# Side-chain choices for a nanobody against 5-formyltetrahydrofolate cyclo-ligase

The target is 5-formyltetrahydrofolate cyclo-ligase from the Terrabacteria group.

Target sequence: MNKELLREKYKLIRKSITEKNIKDNIIYNKVINDDIVKKCSTILIYASFKDEVDTLKLIKFFLQNKRVAVPKIENNNMNFYYIKSLEELKSGYFGILEPVSNDLVTDFSNCVCITPGICFDLNGNRIGYGKGFYDKFFNEVDIYKIGLCYKKCLVRKIDVNKFDKTVEKVITD

Starting nanobody, numbered sequentially along the chain: QVQLVESGGGLVQAGGSLRLSCAASGSTGSIKLTGWYRQAPGKQRELVAAILRRGSTIYADSVKGRFTLSRDNAKNTVYLQMNSLKPEDTAVYYCNVLAVQEYWGQGTQVTVSS

Folding the sequences together gives this model.
Amino acid sequence: MNKELLREKYKLIRKSITEKNIKDNIIYNKVINDDIVKKCSTILIYASFKDEVDTLKLIKFFLQNKRVAVPKIENNNMNFYYIKSLEELKSGYFGILEPVSNDLVTDFSNCVCITPGICFDLNGNRIGYGKGFYDKFFNEVDIYKIGLCYKKCLVRKIDVNKFDKTVEKVITD
Amino acid sequence: QVQLVESGGGLVQAGGSLRLSCAASGSTGSIKLTGWYRQAPGKQRELVAAILRRGSTIYADSVKGRFTLSRDNAKNTVYLQMNSLKPEDTAVYYCNVLAVQEYWGQGTQVTVSS
Repeated sequence: MNKELLREKYKLIRKSITEKNIKDNIIYNKVINDDIVKKCSTILIYASFKDEVDTLKLIKFFLQNKRVAVPKIENNNMNFYYIKSLEELKSGYFGILEPVSNDLVTDFSNCVCITPGICFDLNGNRIGYGKGFYDKFFNEVDIYKIGLCYKKCLVRKIDVNKFDKTVEKVITD
Repeated sequence: QVQLVESGGGLVQAGGSLRLSCAASGSTGSIKLTGWYRQAPGKQRELVAAILRRGSTIYADSVKGRFTLSRDNAKNTVYLQMNSLKPEDTAVYYCNVLAVQEYWGQGTQVTVSS
């Protein structure tokens, strides 16, 4: 199944997920107990939108003792900006939360990237939203990557090209 | 399947050095990350250092500047060079490999005497 068919199929599956709050809590507990996450000083993490795995509780938790940065798309590039609280996220175009901070992340040592996707496979391959922002970012930055998805969105195999980047770990409910 | 053989632990005086080795065999082409973890008596296991497939490294704050992780791809072996050892570095050290699934070594004891 090609990427565009997987995108359409798994957008519908994710929209129909039941018991979202319970599943988000299971994922939350697995993320915060990851051994590498516990030792990293900085968390790069998306601000969840609509039916994505919830990350706002994760952001609030990590802010207690780590630096947290949230992505913003600018001039067709994705940059991460440090935030000090959830109040530094404001609704942008289409209601997607974006950081208002100008504090750009430029040092990616000891960082973890919590990575969104429509679906993942067991090898860490990812189907994103089709714009390639994360693949471009990961091409330039070598970083420990965790993908989050619901178990129903974990597929057997995703066919990828040589420019697609895998995540090291996929965490599901 | 991945099999791990650890070596290099032992007893050393504070200020000394040890080099741990973790040799991987089997389906090593799928390895995404290799790490060293340690567990001291009465404590939880903690990450010491990890190396990503493309070579970037992650170190726990407590070992930065003293420990160095390196890799020999021809031998499928990851090394942890431990310098300026302190008594608080005393622990069982475990090699860990992340591929499709996780693999652990049996552990090697490091004891740092004062």

All structures and binding outcomes here are computed, and none has been measured.

## 1. Leu98Met

Q: What happens when Leu98Met puts a more flexible side chain in the binder's CDR3?

A: The mutant ranks about the same, so we keep the starting design. Leu98 rests against target Glu168, whereas methionine lies against target Tyr144, apparently an even trade.

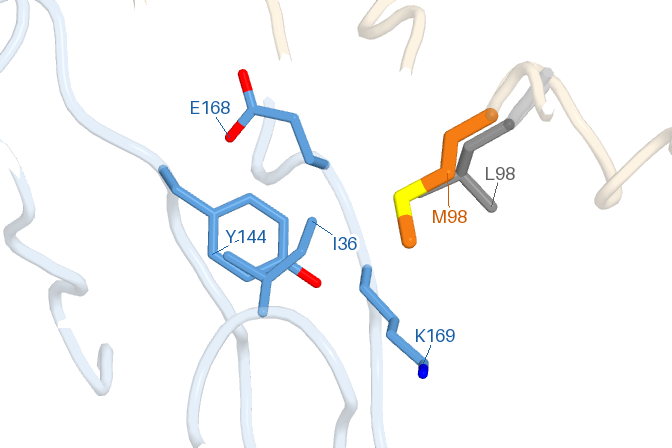
Leu98Met, with the old side chain gray, the new one orange, and target Ile36, Tyr144, Glu168 and Lys169 blue. Only one of the repeated predictions is pictured each time, with dashes for its possible hydrogen bonds; the text follows the consensus of the predictions, so the two can differ.

## 2. Lys32Tyr

Q: How does Lys32Tyr, in CDR1, fare?

A: It ranks far worse and is dropped. Lys32 hydrogen-bonds to the target backbone at Asn123 and Val167 and lies along Glu168. The mutant cannot be placed reliably, but we can infer that a rigid ring substitutes poorly for a slender, positive hydrogen-bond donor.

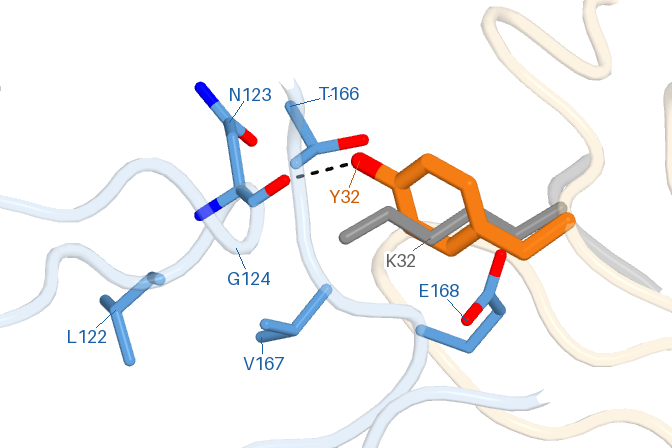
Lys32Tyr beside target Asn123, Val167 and Glu168.

## 3. Leu33Tyr

Q: What about Leu33Tyr, one position along?

A: This is a large predicted loss, so leucine stays. Leu33 nestles against target Ile36 and Tyr144. Tyrosine may be too bulky for that hydrophobic spot, though there is no dependable pose to confirm it.

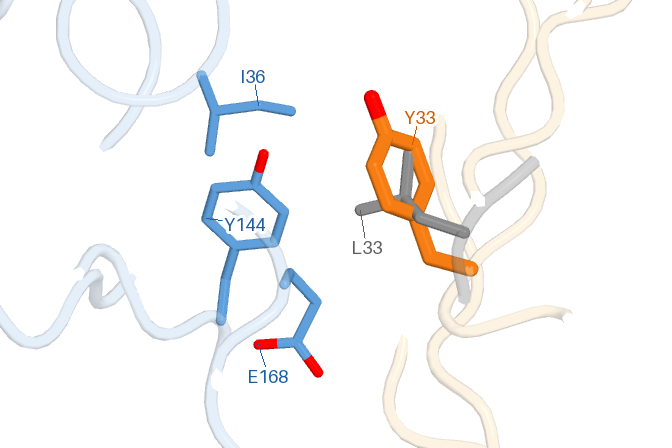
Leu33Tyr with target Ile36, Tyr144 and Glu168.

## 4. Gly55His and Leu98Tyr

Q: Where does a mutant combining Gly55His in CDR2 with Leu98Tyr in CDR3 rank?

A: Far lower, and neither change is kept. Gly55 grazes target Asp142, and Leu98 meets target Glu168. Either new ring could crowd the interface, but with both changed and the pose uncertain, we cannot assign blame.

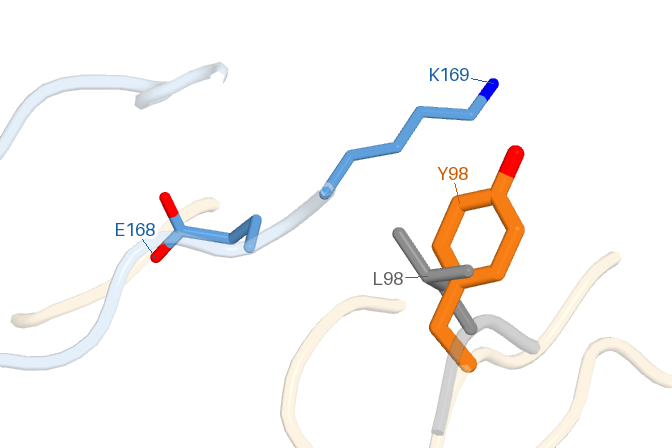
Leu98Tyr overlaid on the earlier design's pose, near target Glu168 and Lys169.

## 5. Ile58Tyr and Leu98Met

Q: What do you expect from Ile58Tyr in CDR2 together with Leu98Met?

A: The pair ranks better and becomes the best design so far. Ile58 touched target Cys40; tyrosine spreads across target Ile36, Asn110, Cys111 and Tyr144, hydrogen-bonding to the backbone of Cys111 and Tyr144. Met98 only brushes target Glu168. In the binder's framework, Tyr37 gains a hydrogen bond to target Asp35, while Glu46 loses its salt bridge to target Lys39.

Since Leu98Met alone made little difference, the likely source is Tyr58, which offers both a broad ring and a polar tip.

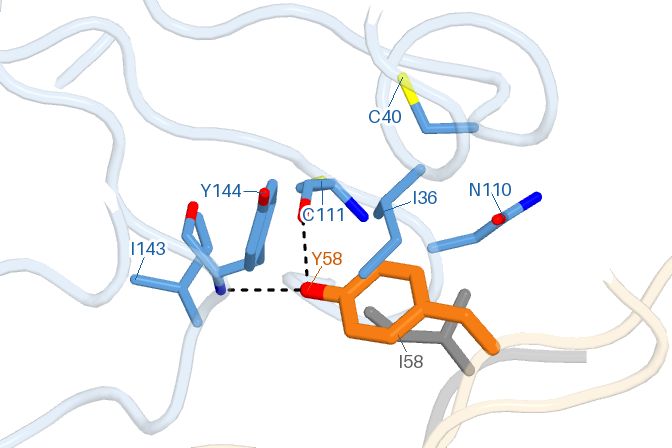
Ile58Tyr among target Ile36, Cys40, Asn110, Cys111 and Tyr144.

## 6. Arg54Tyr

Q: What does Arg54Tyr do in CDR2?

A: The mutant is predicted to bind worse and is set aside. Arg54 forms a salt bridge with target Asp142 and hydrogen-bonds to the backbone of Phe138 and Val141. Tyrosine merely leans on Asp142. Those polar bonds seem to outweigh any repulsion arginine feels from target Lys145 and Lys165.

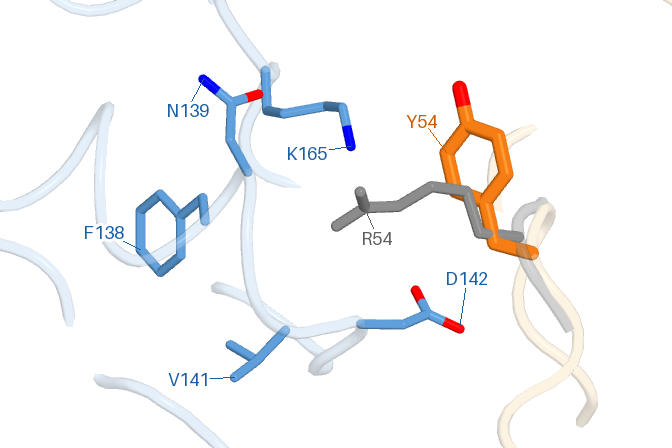
Arg54Tyr with target Phe138, Val141, Asp142 and Lys165.

## 7. Lys32Arg

Q: Lys32Arg exchanges one positive CDR1 residue for another. How does it rank?

A: Higher, making it the best design so far. Arginine keeps the hydrogen bonds to the target backbone at Asn123 and Val167, also bonds to that of Glu168, and settles against Asn123. Its broad guanidinium group probably reaches these loop backbones better than lysine's amine does.

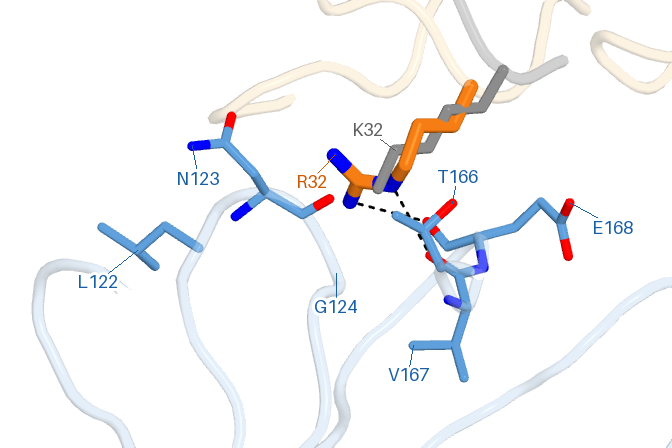
Lys32Arg beside target Leu122, Asn123, Val167 and Glu168.

## 8. Gly55Pro

Q: How does CDR2 respond to Gly55Pro?

A: With a large predicted loss, so glycine remains. Gly55 scarcely meets target Asp142, and the mutant has no trustworthy pose, so contacts explain little. Proline may forbid a backbone shape that the loop needs.

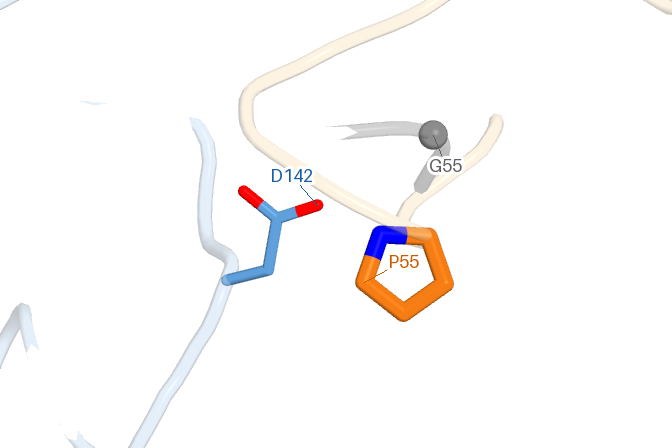
Gly55Pro overlaid on the earlier design's pose, near target Asp142.

## 9. Arg54Met and Tyr59Ser

Q: What follows from Arg54Met and Tyr59Ser, both in CDR2?

A: The mutant ranks worse and is discarded. Methionine still touches target Asp142 but cannot make arginine's hydrogen bond to the Phe138 backbone. Ser59 loses the bond that Tyr59's backbone made to target Lys39. Either loss could matter.

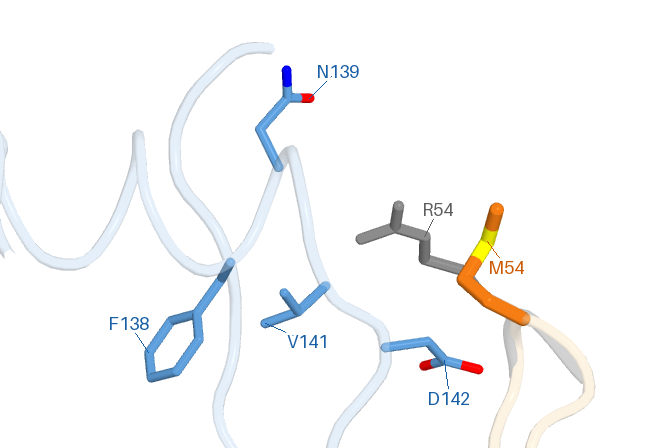
Arg54Met with target Phe138, Asn139, Val141 and Asp142.

## 10. Arg54Tyr and Tyr59Arg

Q: Suppose those residues trade places, through Arg54Tyr and Tyr59Arg. What then?

A: Predicted binding is far worse, and the swap is not kept. Tyr54 lacks the hydrogen bond to target Phe138, Arg59 finds no lasting partner, and binder Leu33 parts from target Ile36. Net charge is unchanged, which suggests that the arginine's location is what counts.

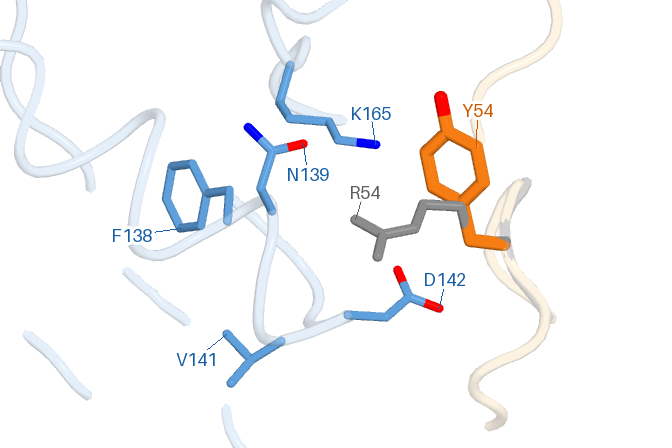
Arg54Tyr near target Phe138, Asp142 and Lys165.

## 11. Leu33Val

Q: What is the effect of shortening a CDR1 side chain with Leu33Val?

A: It brings a predicted gain, and this mutant is now the best design so far. Valine stays against target Tyr144 and exchanges Ile36 for Glu168, while binder Ala50 picks up Ile36. Binder Arg32 shifts a hydrogen bond from the target backbone at Val167 to Leu122. A smaller residue may let its neighbors seat better, which also fits tyrosine's poor showing here.

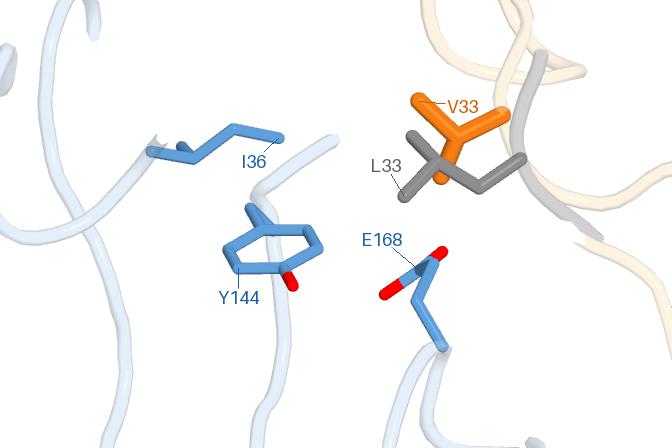
Leu33Val with target Ile36, Tyr144 and Glu168.

## 12. Leu52His

Q: Where does Leu52His, in CDR2, land?

A: It ranks far lower, so we retain leucine. Leu52 lies against target Ile143 and Tyr144. The mutant's placement is unresolved, but a polar ring plausibly suits these hydrophobic neighbors less well.

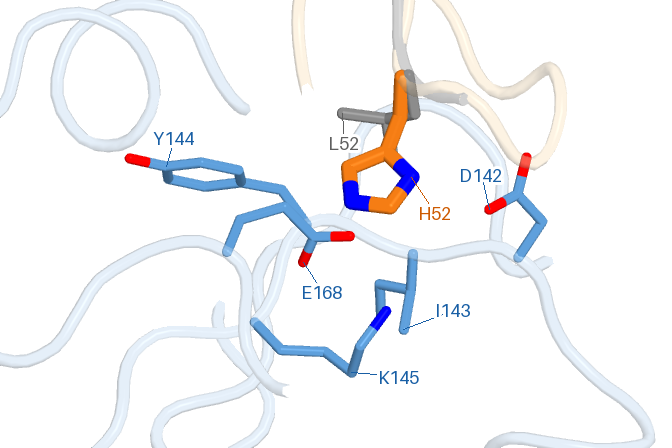
Leu52His overlaid on the earlier design's pose, near target Asp142, Ile143 and Tyr144.

## 13. Tyr58Ile and Met98Leu

Q: Tyr58Ile and Met98Leu restore starting residues in CDR2 and CDR3. How do they fare in this setting?

A: The mutant ranks far worse, so Tyr58 and Met98 stay. Isoleucine only skims the target and loses the hydrogen bonds to the backbone of Cys111 and Tyr144. Binder Tyr37 also loses its bond to target Asp35. Leu98 adds contact with target Glu168, and binder Glu46 regains its salt bridge to Lys39, evidently without compensating. This again points toward Tyr58, although this mutant does not isolate it.

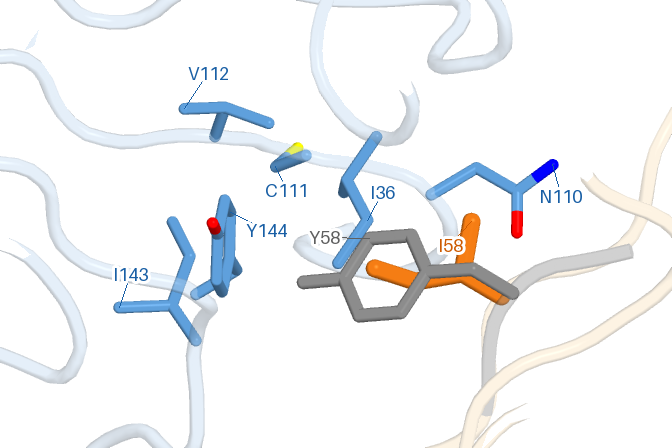
Tyr58Ile among target Ile36, Asn110, Cys111 and Tyr144.

## 14. Gly55Ala

Q: Gly55Ala adds a methyl group to CDR2. What is the result?

A: A large predicted loss, and glycine is kept. Both residues hydrogen-bond to target Asp142 through their backbone, so local contacts do not explain it, although binder Arg32 loses its bond to target Leu122. Taken with the proline and histidine mutants, this suggests a need for glycine's small size or backbone freedom.

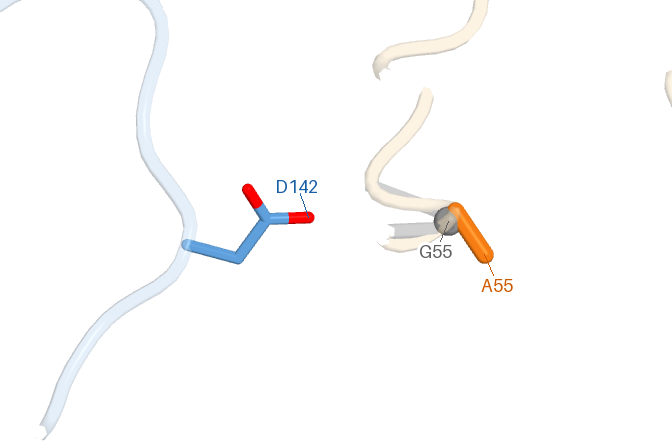
Gly55Ala beside target Asp142.

## 15. Tyr59Pro

Q: How does Tyr59Pro, also in CDR2, compare?

A: The ranking is essentially unchanged, and the best design so far stands. Either residue makes only glancing contact with target Lys39, so this side chain probably contributes little.

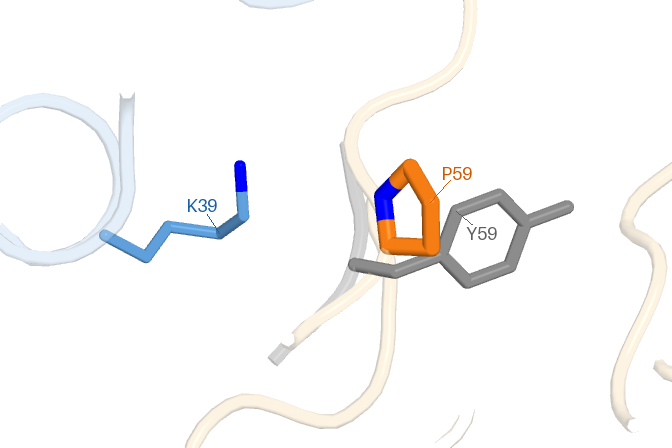
Tyr59Pro beside target Lys39.

## What this target wants from a binder

The overall best design carries Lys32Arg, Leu33Val, Ile58Tyr and Leu98Met. It ranks far better than the start, and its interface is predicted with confidence.

Final sequence: QVQLVESGGGLVQAGGSLRLSCAASGSTGSIRVTGWYRQAPGKQRELVAAILRRGSTYYADSVKGRFTLSRDNAKNTVYLQMNSLKPEDTAVYYCNVMAVQEYWGQGTQVTVSS

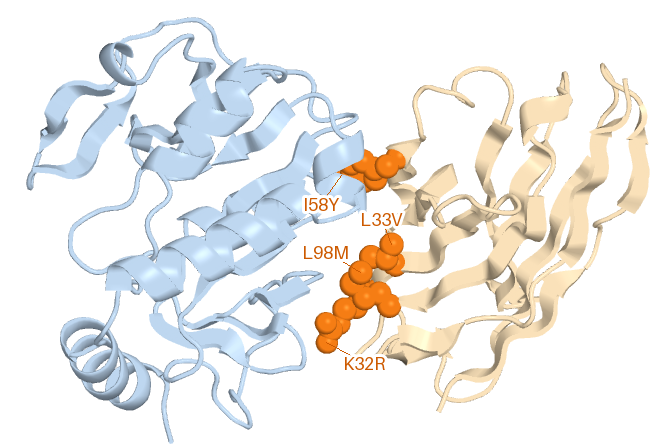
The whole final complex, with the target pale blue, the binder pale orange and the side chains that differ from the start as orange spheres.

The predictions favor side chains that hydrogen-bond to the target's backbone. Binder Arg32 reaches Leu122, Asn123 and Glu168, and Tyr58 reaches Cys111 and Tyr144 while covering the nearby surface. Arg54 reaches Phe138 and Val141 and pairs its charge with target Asp142, which binder Gly55 and Ser56 also engage.

Among these polar anchors, the predictions prefer modest hydrophobic residues against target Tyr144: valine at binder position 33 and leucine at 52. Positions 59 and 98 look more forgiving, at least toward proline and methionine respectively. The changes they argue against are tyrosine at 32 or 33, histidine at 52, and giving up either Arg54 or Gly55.